The target is the divalent-cation tolerance protein CutA from a candidate division WOR-3 bacterium.

Target sequence: MEENIILIICTFPDKDSALKVSKFLIQNKLAACVNIFPCESFFYWENKLSEEKEYIAFIKTREKLFEKVKKEIEKIHPYSIPEIISFKISNVNEKYFEWVLRETKEVNI

Starting nanobody, numbered sequentially rather than by an antibody scheme: QVQLQESGGGLVQPGGSLRLSCAASGSPLSKYVSGWYRQPPGKQREWVATINQDGYTNYADSVKGRFAISRDNAKNTVYLQMNDLKPEDTAVYYCNATEFRVTSWGQGTQVTVSS

This is the structural model for those sequences.
Amino acid sequence: MEENIILIICTFPDKDSALKVSKFLIQNKLAACVNIFPCESFFYWENKLSEEKEYIAFIKTREKLFEKVKKEIEKIHPYSIPEIISFKISNVNEKYFEWVLRETKEVNI
Amino acid sequence: QVQLQESGGGLVQPGGSLRLSCAASGSPLSKYVSGWYRQPPGKQREWVATINQDGYTNYADSVKGRFAISRDNAKNTVYLQMNDLKPEDTAVYYCNATEFRVTSWGQGTQVTVSS
Repeated sequence: MEENIILIICTFPDKDSALKVSKFLIQNKLAACVNIFPCESFFYWENKLSEEKEYIAFIKTREKLFEKVKKEIEKIHPYSIPEIISFKISNVNEKYFEWVLRETKEVNI
Repeated sequence: QVQLQESGGGLVQPGGSLRLSCAASGSPLSKYVSGWYRQPPGKQREWVATINQDGYTNYADSVKGRFAISRDNAKNTVYLQMNDLKPEDTAVYYCNATEFRVTSWGQGTQVTVSS
């Protein structure tokens, strides 16, 4: 297959921001599906241990849409350095793959 | 750390206008995502508007077309221009600024749209 699909992981400070970004991506056919989960995050910033309740989004879309998805998320994300990372989906059942392609557009948008 | 101070709140009649200011010190706002939030009486704090480091703006549906967020990097200040104010806009308005994923908040300024 010439087209690949990916899972993009992106984290948010609250459920409302995760939902806003997800709705935008789906409505603009930049993603086929987004799953949203609560999570707890631990990290150091400026020598201080931070403990945050966050939301993580699993975004399924075309590999070729990654750069457009990234740029659109960066425009609306409430973090100045948002986490936007992707994994190539190695195996997928054929009907689901076809559905993802049908529900997403080429990069020109 | 960035410190934030809101100003410009007050009492206004329905249909009136106010401009809120959020002056920052200790760090340049140009590296932050800045936003305005509000807490209506007896309700949870809700998002109003954001402006990112590149100048992209976003608004809650309830304020689109009436409110405008802007940033003046030379004055290190974020503004919220509020037009066509309605009683439901009555709230304490807070500004914030987020670097990486760590958020700093101001103390808030009261906006009351009288009836």

All structures and effects on binding described here were computed, and none has been tested experimentally.

## Round 1: Tyr56Ile, Asn58Val and Glu99Leu

In the binder's CDR2, Tyr56 lay against target Lys75, while Asn58 hydrogen-bonded to that lysine's backbone and touched target Ile76. In CDR3, Glu99 rested on target Trp45, near the like-charged Glu46. Replacing them with isoleucine, valine and leucine weakened predicted affinity, so the starting design stayed. The variant could not be placed reliably on the target, leaving the cause unclear.

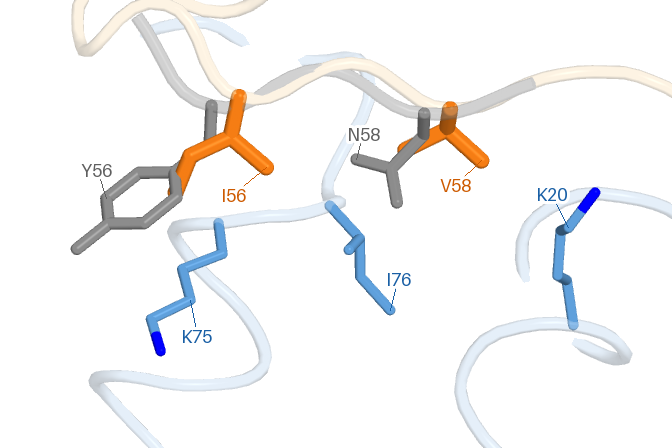
Asn58Val and Tyr56Ile near target Lys20, Lys75 and Ile76, with old side chains gray, new ones orange and target residues blue. Dashes in these pictures mark polar contacts in a single prediction; the description keeps to bonds found in a majority of the models.

## Round 2: Thr98Gly

Thr98, in CDR3, leaned on target Tyr79. With glycine there, predicted binding improved, and this became the best design so far.

Gly98 formed a backbone-to-backbone hydrogen bond with target Ser80. Binder Glu99 paired likewise with target Ser80 and Ile81, and binder Lys31 also bonded to Ser80. In exchange, binder Phe100 lost its bonds to Ser80, and Asn58 its bond to target Lys75. Removing the side chain probably let CDR3 settle closer along this target loop.

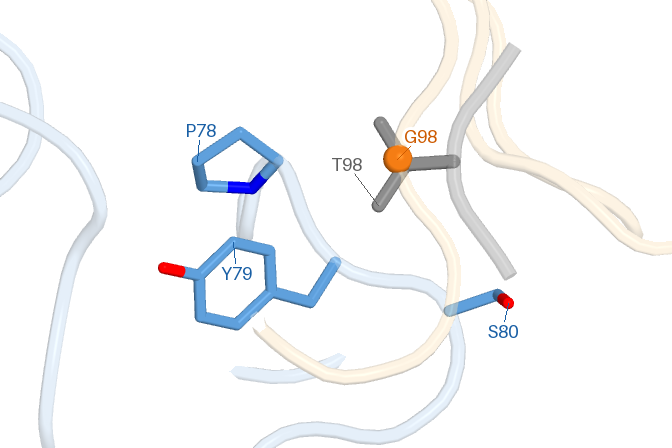
Thr98Gly beside target Pro78, Tyr79 and Ser80.

## Round 3: Gly98Val

Gly98 held target Ser80 through its backbone. Following its replacement by valine, the modeled complex was less stable, and glycine stayed. Val98 touched target Tyr79, and the backbone pairing shifted back to binder Phe100. Valine branches at its beta carbon like threonine, suggesting that bulk here obstructed the preferred pairing.

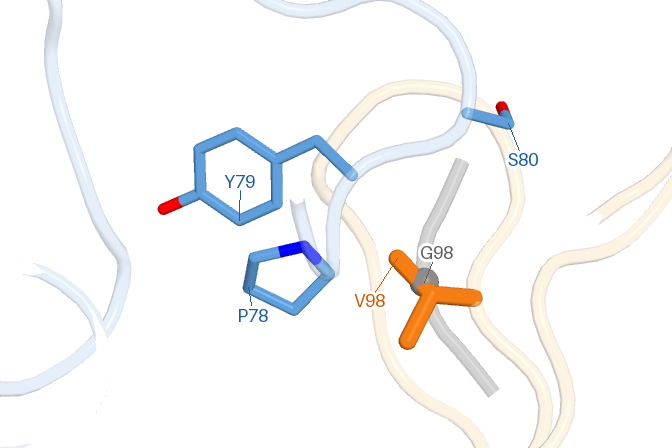
Gly98Val beside target Pro78, Tyr79 and Ser80.

## Round 4: Tyr56Leu

Binder Tyr56 rested against Lys75 in a target helix. Compared with the best design so far, Tyr56Leu was predicted to roughly preserve affinity, and it was not adopted. Leucine kept the contact, although binder Asn52 lost its bond to target Glu74. The lysine's hydrocarbon stem apparently did not require an aromatic partner.

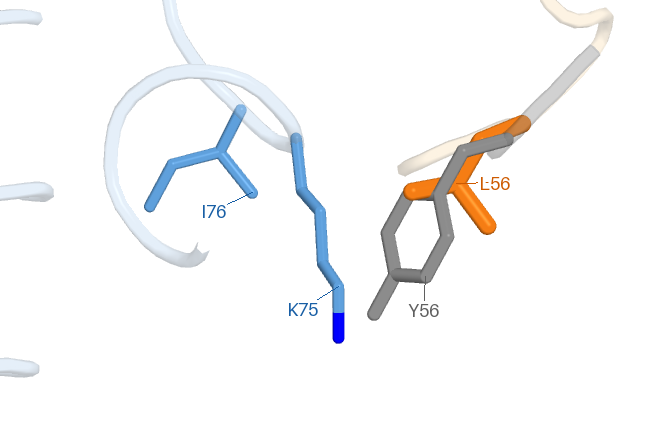
Tyr56Leu near target Lys75 and Ile76.

## Round 5: Arg101Asn

Arg101, in CDR3, formed salt bridges with target Glu54 and Glu83, hydrogen-bonded to Ser41, and contacted Phe43 and Tyr79. When it became asparagine, predicted affinity fell, so arginine stayed. Asn101 still touched Phe43 and hydrogen-bonded to Glu54, but the salt bridges were gone. A short, neutral side chain probably served this acidic site poorly.

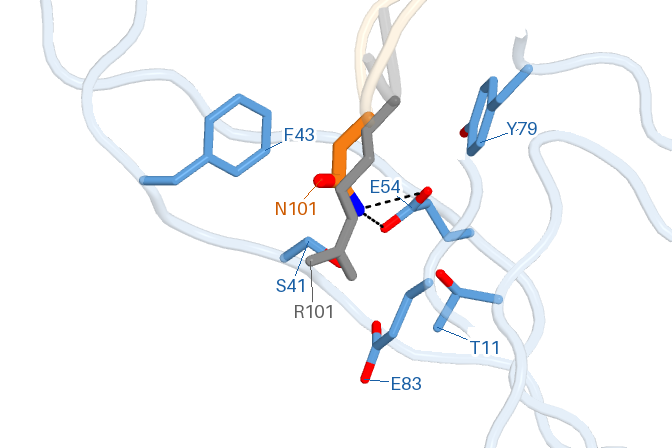
Arg101Asn among target Ser41, Phe43, Glu54, Tyr79 and Glu83.

## Round 6: Phe100Tyr

Phe100, in CDR3, nestled against target Phe43, Trp45 and Ile81. Tyrosine weakened predicted affinity and was set aside. Its ring met the same residues, but neighboring binder Arg101 traded hydrogen bonds with target Ser41 and Tyr79 for one with Thr11. The added hydroxyl may have been awkward to accommodate in this hydrophobic patch.

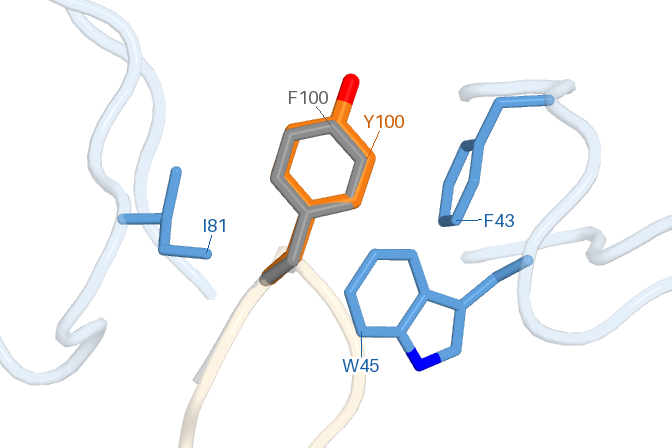
Phe100Tyr against target Phe43, Trp45 and Ile81.

## Round 7: Val102Phe

Val102, in CDR3, touched target Phe43. With phenylalanine, predicted binding improved, and the replacement was carried forward.

Phe102 reached Trp45 and Glu52 on the target's strands, and binder Thr103 gained contacts with target Pro13 and Tyr79. The extra covered surface probably outweighed the loss of binder Asn52's bond to target Lys75 and of Arg101's packing against Tyr79.

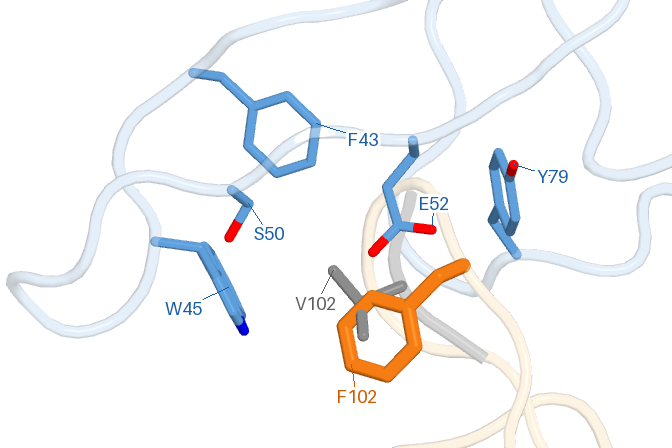
Val102Phe near target Phe43, Trp45, Glu52 and Tyr79.

## Round 8: Asn58Met

Binder Asn58 sat against target Ile76. Following Asn58Met, the modeled complex was about equally stable, and the best design so far was unchanged. Methionine also touched Ile76, while hydrogen bonds elsewhere were both gained and lost. A more hydrophobic partner for the isoleucine seemed to add little by itself.

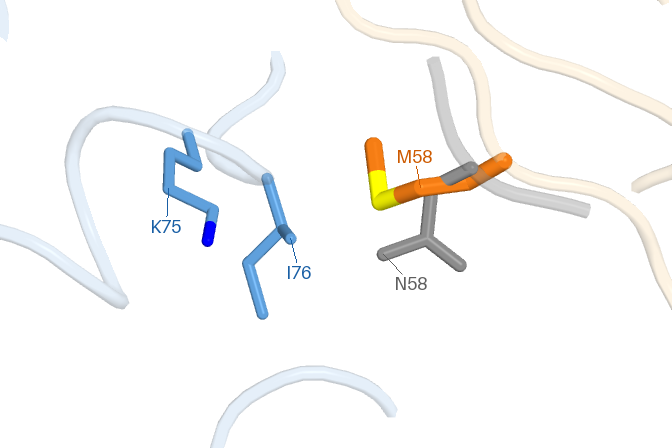
Asn58Met near target Lys75 and Ile76.

## Round 9: Asn58Met, Arg101Lys and Thr103Leu

Binder Asn58 touched target Ile76, Arg101 bridged target Glu54 and Glu83, and Thr103 lay on target Pro13 and Tyr79. Together, the replacements were predicted to enhance affinity, and all three entered the best design so far.

Lys101 kept the salt bridges without the bond to target Ser41, while Met58 and Leu103 kept their predecessors' partners. Leucine may have suited the proline and tyrosine rings better than threonine did. However, only Asn58Met had been tried alone, so no single replacement could be credited.

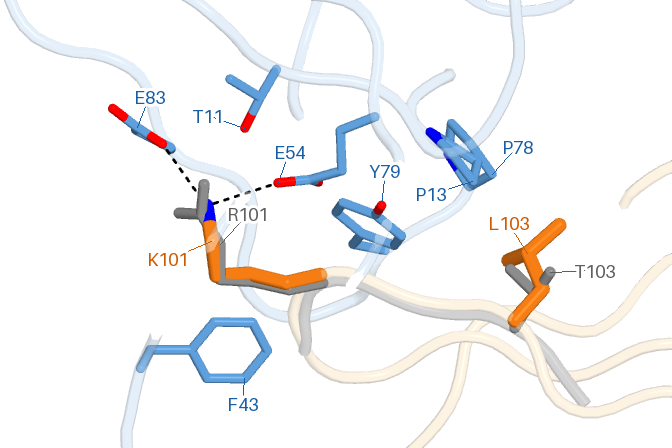
Arg101Lys and Thr103Leu among target Pro13, Phe43, Glu54, Tyr79 and Glu83.

## Round 10: Met58Val, Gly98Val and Lys101Arg

Binder Met58 contacted target Ile76, Gly98 paired with target Ser80, and Lys101 engaged target Glu54 and Glu83. With these replacements, predicted affinity fell sharply, and none was kept. No dependable binding arrangement emerged. Gly98Val was a plausible contributor given round 3, but the others may have added to the loss.

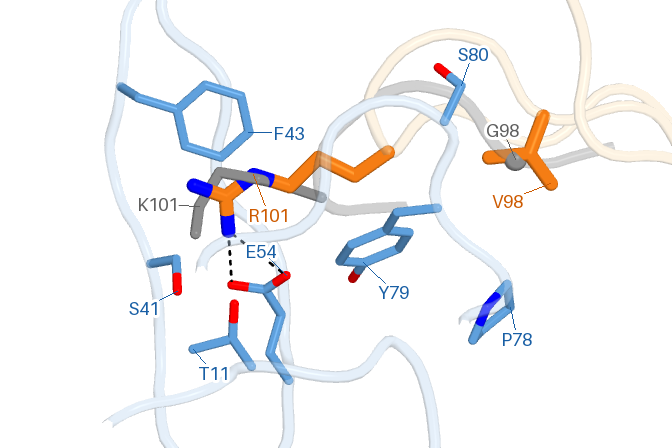
Lys101Arg and Gly98Val near target Phe43, Glu54, Tyr79 and Ser80.

## Round 11: Asn52Leu

Asn52, in CDR2, hydrogen-bonded to the backbone of target Lys75. Leucine greatly weakened predicted affinity and was dropped. It merely rested against Lys75, and binder Tyr56 lost its own contact there. Although similar in size to asparagine, leucine has no side-chain hydrogen-bond donor, which probably left the target's backbone unsatisfied.

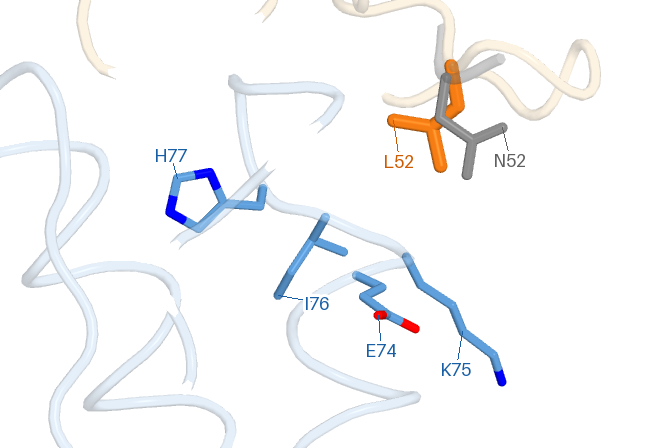
Asn52Leu beside target Glu74, Lys75, Ile76 and His77.

## Round 12: Tyr32Leu, Val33Ile and Gly98Ala

In CDR1, Tyr32 only grazed target Ser80, while Val33 fitted against target Pro78, Tyr79 and Ser80. Gly98 held the same loop from CDR3. Predicted binding deteriorated greatly with the three replacements, which were discarded. The binder's placement was uncertain. Extra bulk at 33 and 98 may have crowded the loop, but the effects could not be separated.

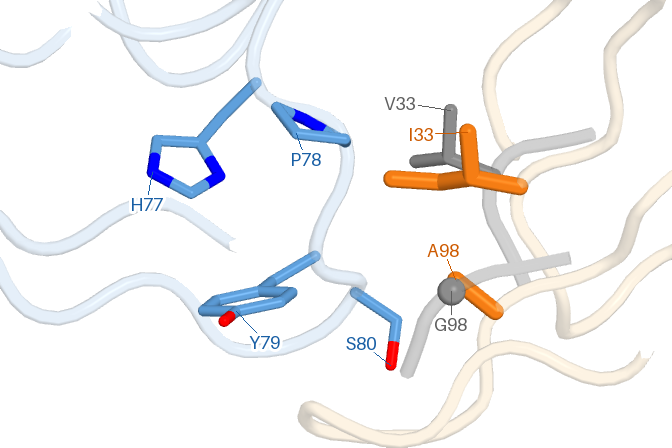
Val33Ile and Gly98Ala beside target His77, Pro78, Tyr79 and Ser80.

## Round 13: Tyr56Phe

Binder Tyr56 still lay along target Lys75. Following Tyr56Phe, the modeled complex was about as stable as before, and tyrosine stayed. Phenylalanine made the same contact, suggesting, as leucine had, that the hydroxyl contributed little.

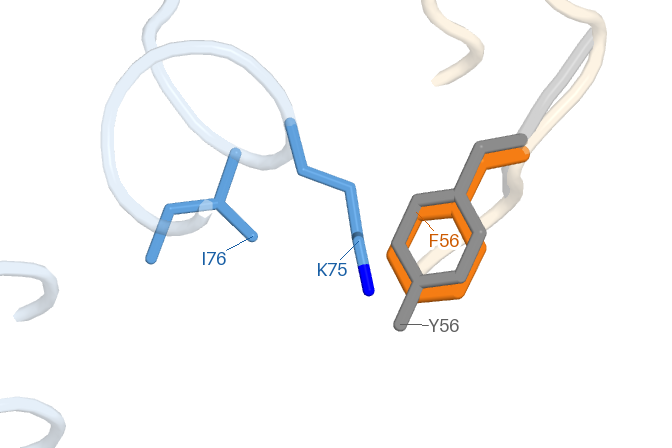
Tyr56Phe near target Lys75 and Ile76.

## Round 14: Met58Leu, Phe102Tyr and Leu103His

Binder Met58 touched target Ile76, Phe102 covered target Trp45 and Glu52, and Leu103 met target Pro13 and Tyr79. The combination was predicted to reduce affinity and was not kept. Leu58 and His103 retained those contacts, but Tyr102 no longer touched Trp45. Added polarity at 102 and 103 may have hurt, though neither replacement was tried alone.

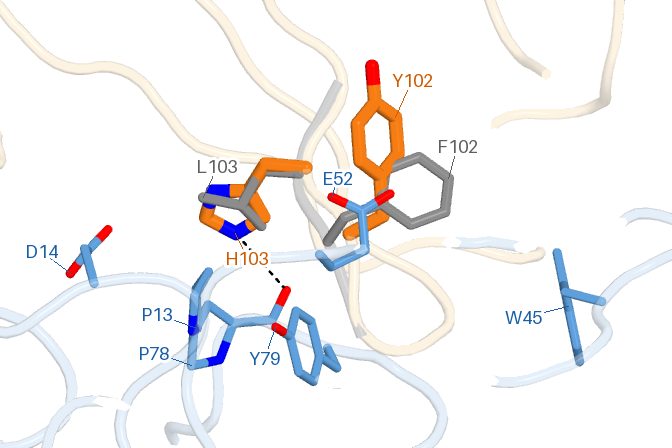
Leu103His and Phe102Tyr near target Pro13, Trp45, Glu52 and Tyr79.

## Round 15: Val33Trp

Binder Val33 sat against target Pro78, Tyr79 and Ser80. When it became tryptophan, predicted affinity dropped steeply, so valine remained. The modeled complex was too uncertain to show new contacts, but the large indole ring probably lacked room against the loop.

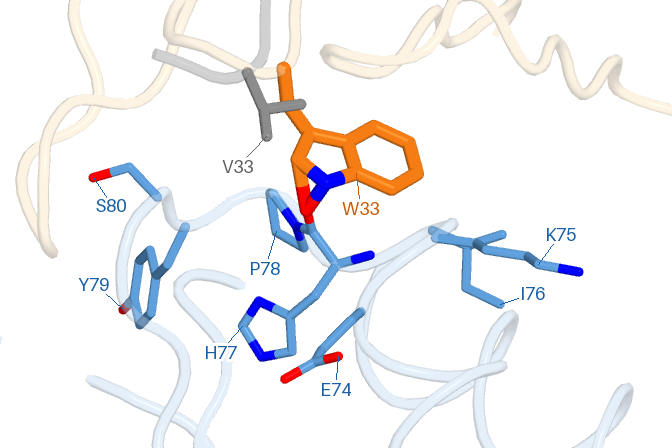
Val33Trp beside the target stretch from Glu74 to Ser80.

## Round 16: Gly98Pro, Phe100Tyr and Leu103Gln

Binder Gly98 paired with target Ser80, Phe100 contacted target Phe43, Trp45 and Ile81, and Leu103 touched target Pro13 and Tyr79. The replacements severely weakened predicted affinity and were rejected, with no trustworthy fit to examine. Proline restricts the backbone and lacks an amide hydrogen, while tyrosine and glutamine add polarity, so any of them could have contributed.

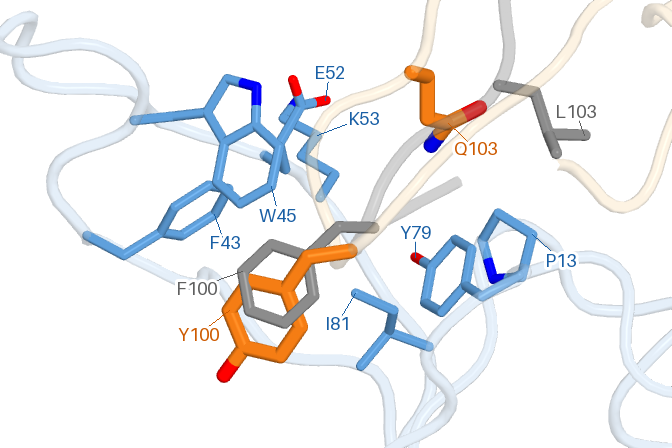
Phe100Tyr and Leu103Gln near target Pro13, Phe43, Trp45, Tyr79 and Ile81.

## Round 17: Asn52Lys

Binder Asn52 was bonded to the backbone of target Lys75. With lysine, predicted binding deteriorated, and asparagine stayed. Lys52 touched target Lys75 and bonded to the backbones of target Glu74 and His77, but binder Tyr56 again lost its contact. Retaining a hydrogen-bond donor may explain why lysine cost less than leucine.

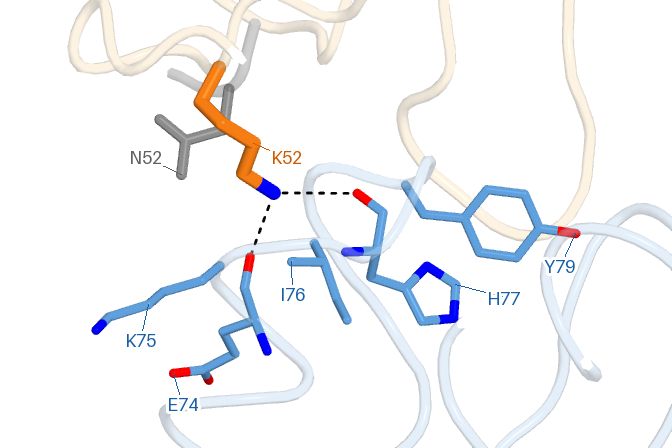
Asn52Lys beside target Glu74, Lys75 and His77.

## Round 18: Met58Ile

Binder Met58 rested on target Ile76. Following Met58Ile, the modeled complex was about equally stable, and methionine was retained. Isoleucine kept the contact, consistent with a position that tolerated several shapes.

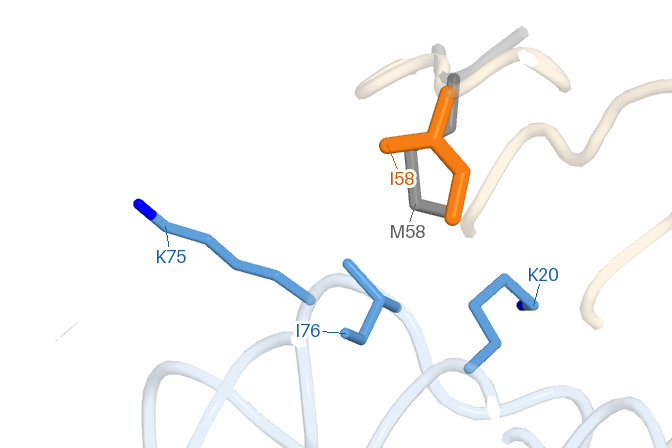
Met58Ile near target Lys20, Lys75 and Ile76.

## The best design and what the predictions favor

The best design overall came from round 9 and was predicted to bind far better than the start. It carried Asn58Met, Thr98Gly, Arg101Lys, Val102Phe and Thr103Leu.

Final sequence: QVQLQESGGGLVQPGGSLRLSCAASGSPLSKYVSGWYRQPPGKQREWVATINQDGYTMYADSVKGRFAISRDNAKNTVYLQMNDLKPEDTAVYYCNAGEFKFLSWGQGTQVTVSS

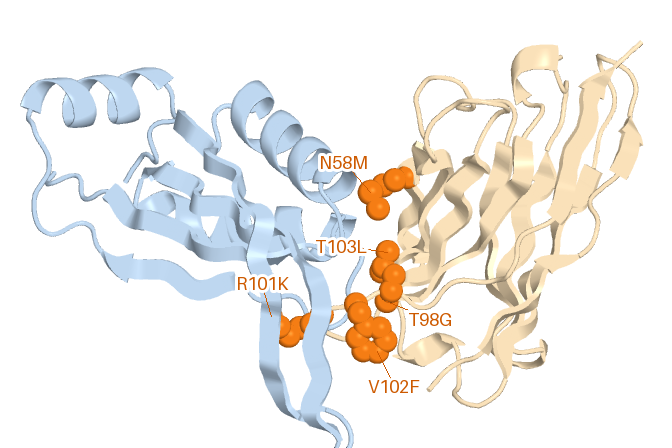
The final complex, with the target pale blue, the binder pale orange and side chains that differ from the start as orange spheres.

The predictions favored a binder lying close along the target loop from Pro78 to Ile81, with glycine at 98 permitting backbone pairing and a compact valine at 33. The rest of CDR3 fared best with phenylalanines at 100 and 102 around target Trp45, a long positive side chain at 101 for target Glu54 and Glu83, and leucine at 103 against target Pro13 and Tyr79, although that leucine was only assessed in combination.

In CDR2, the predictions favored asparagine at 52 for bonding to the target's backbone. Position 56 accepted tyrosine, phenylalanine or leucine, and 58 accepted asparagine, methionine or isoleucine. The predictions argued against bulk at 33 or 98, leucine or lysine at 52, a hydroxyl on the ring at 100, and loss of the charge at 101.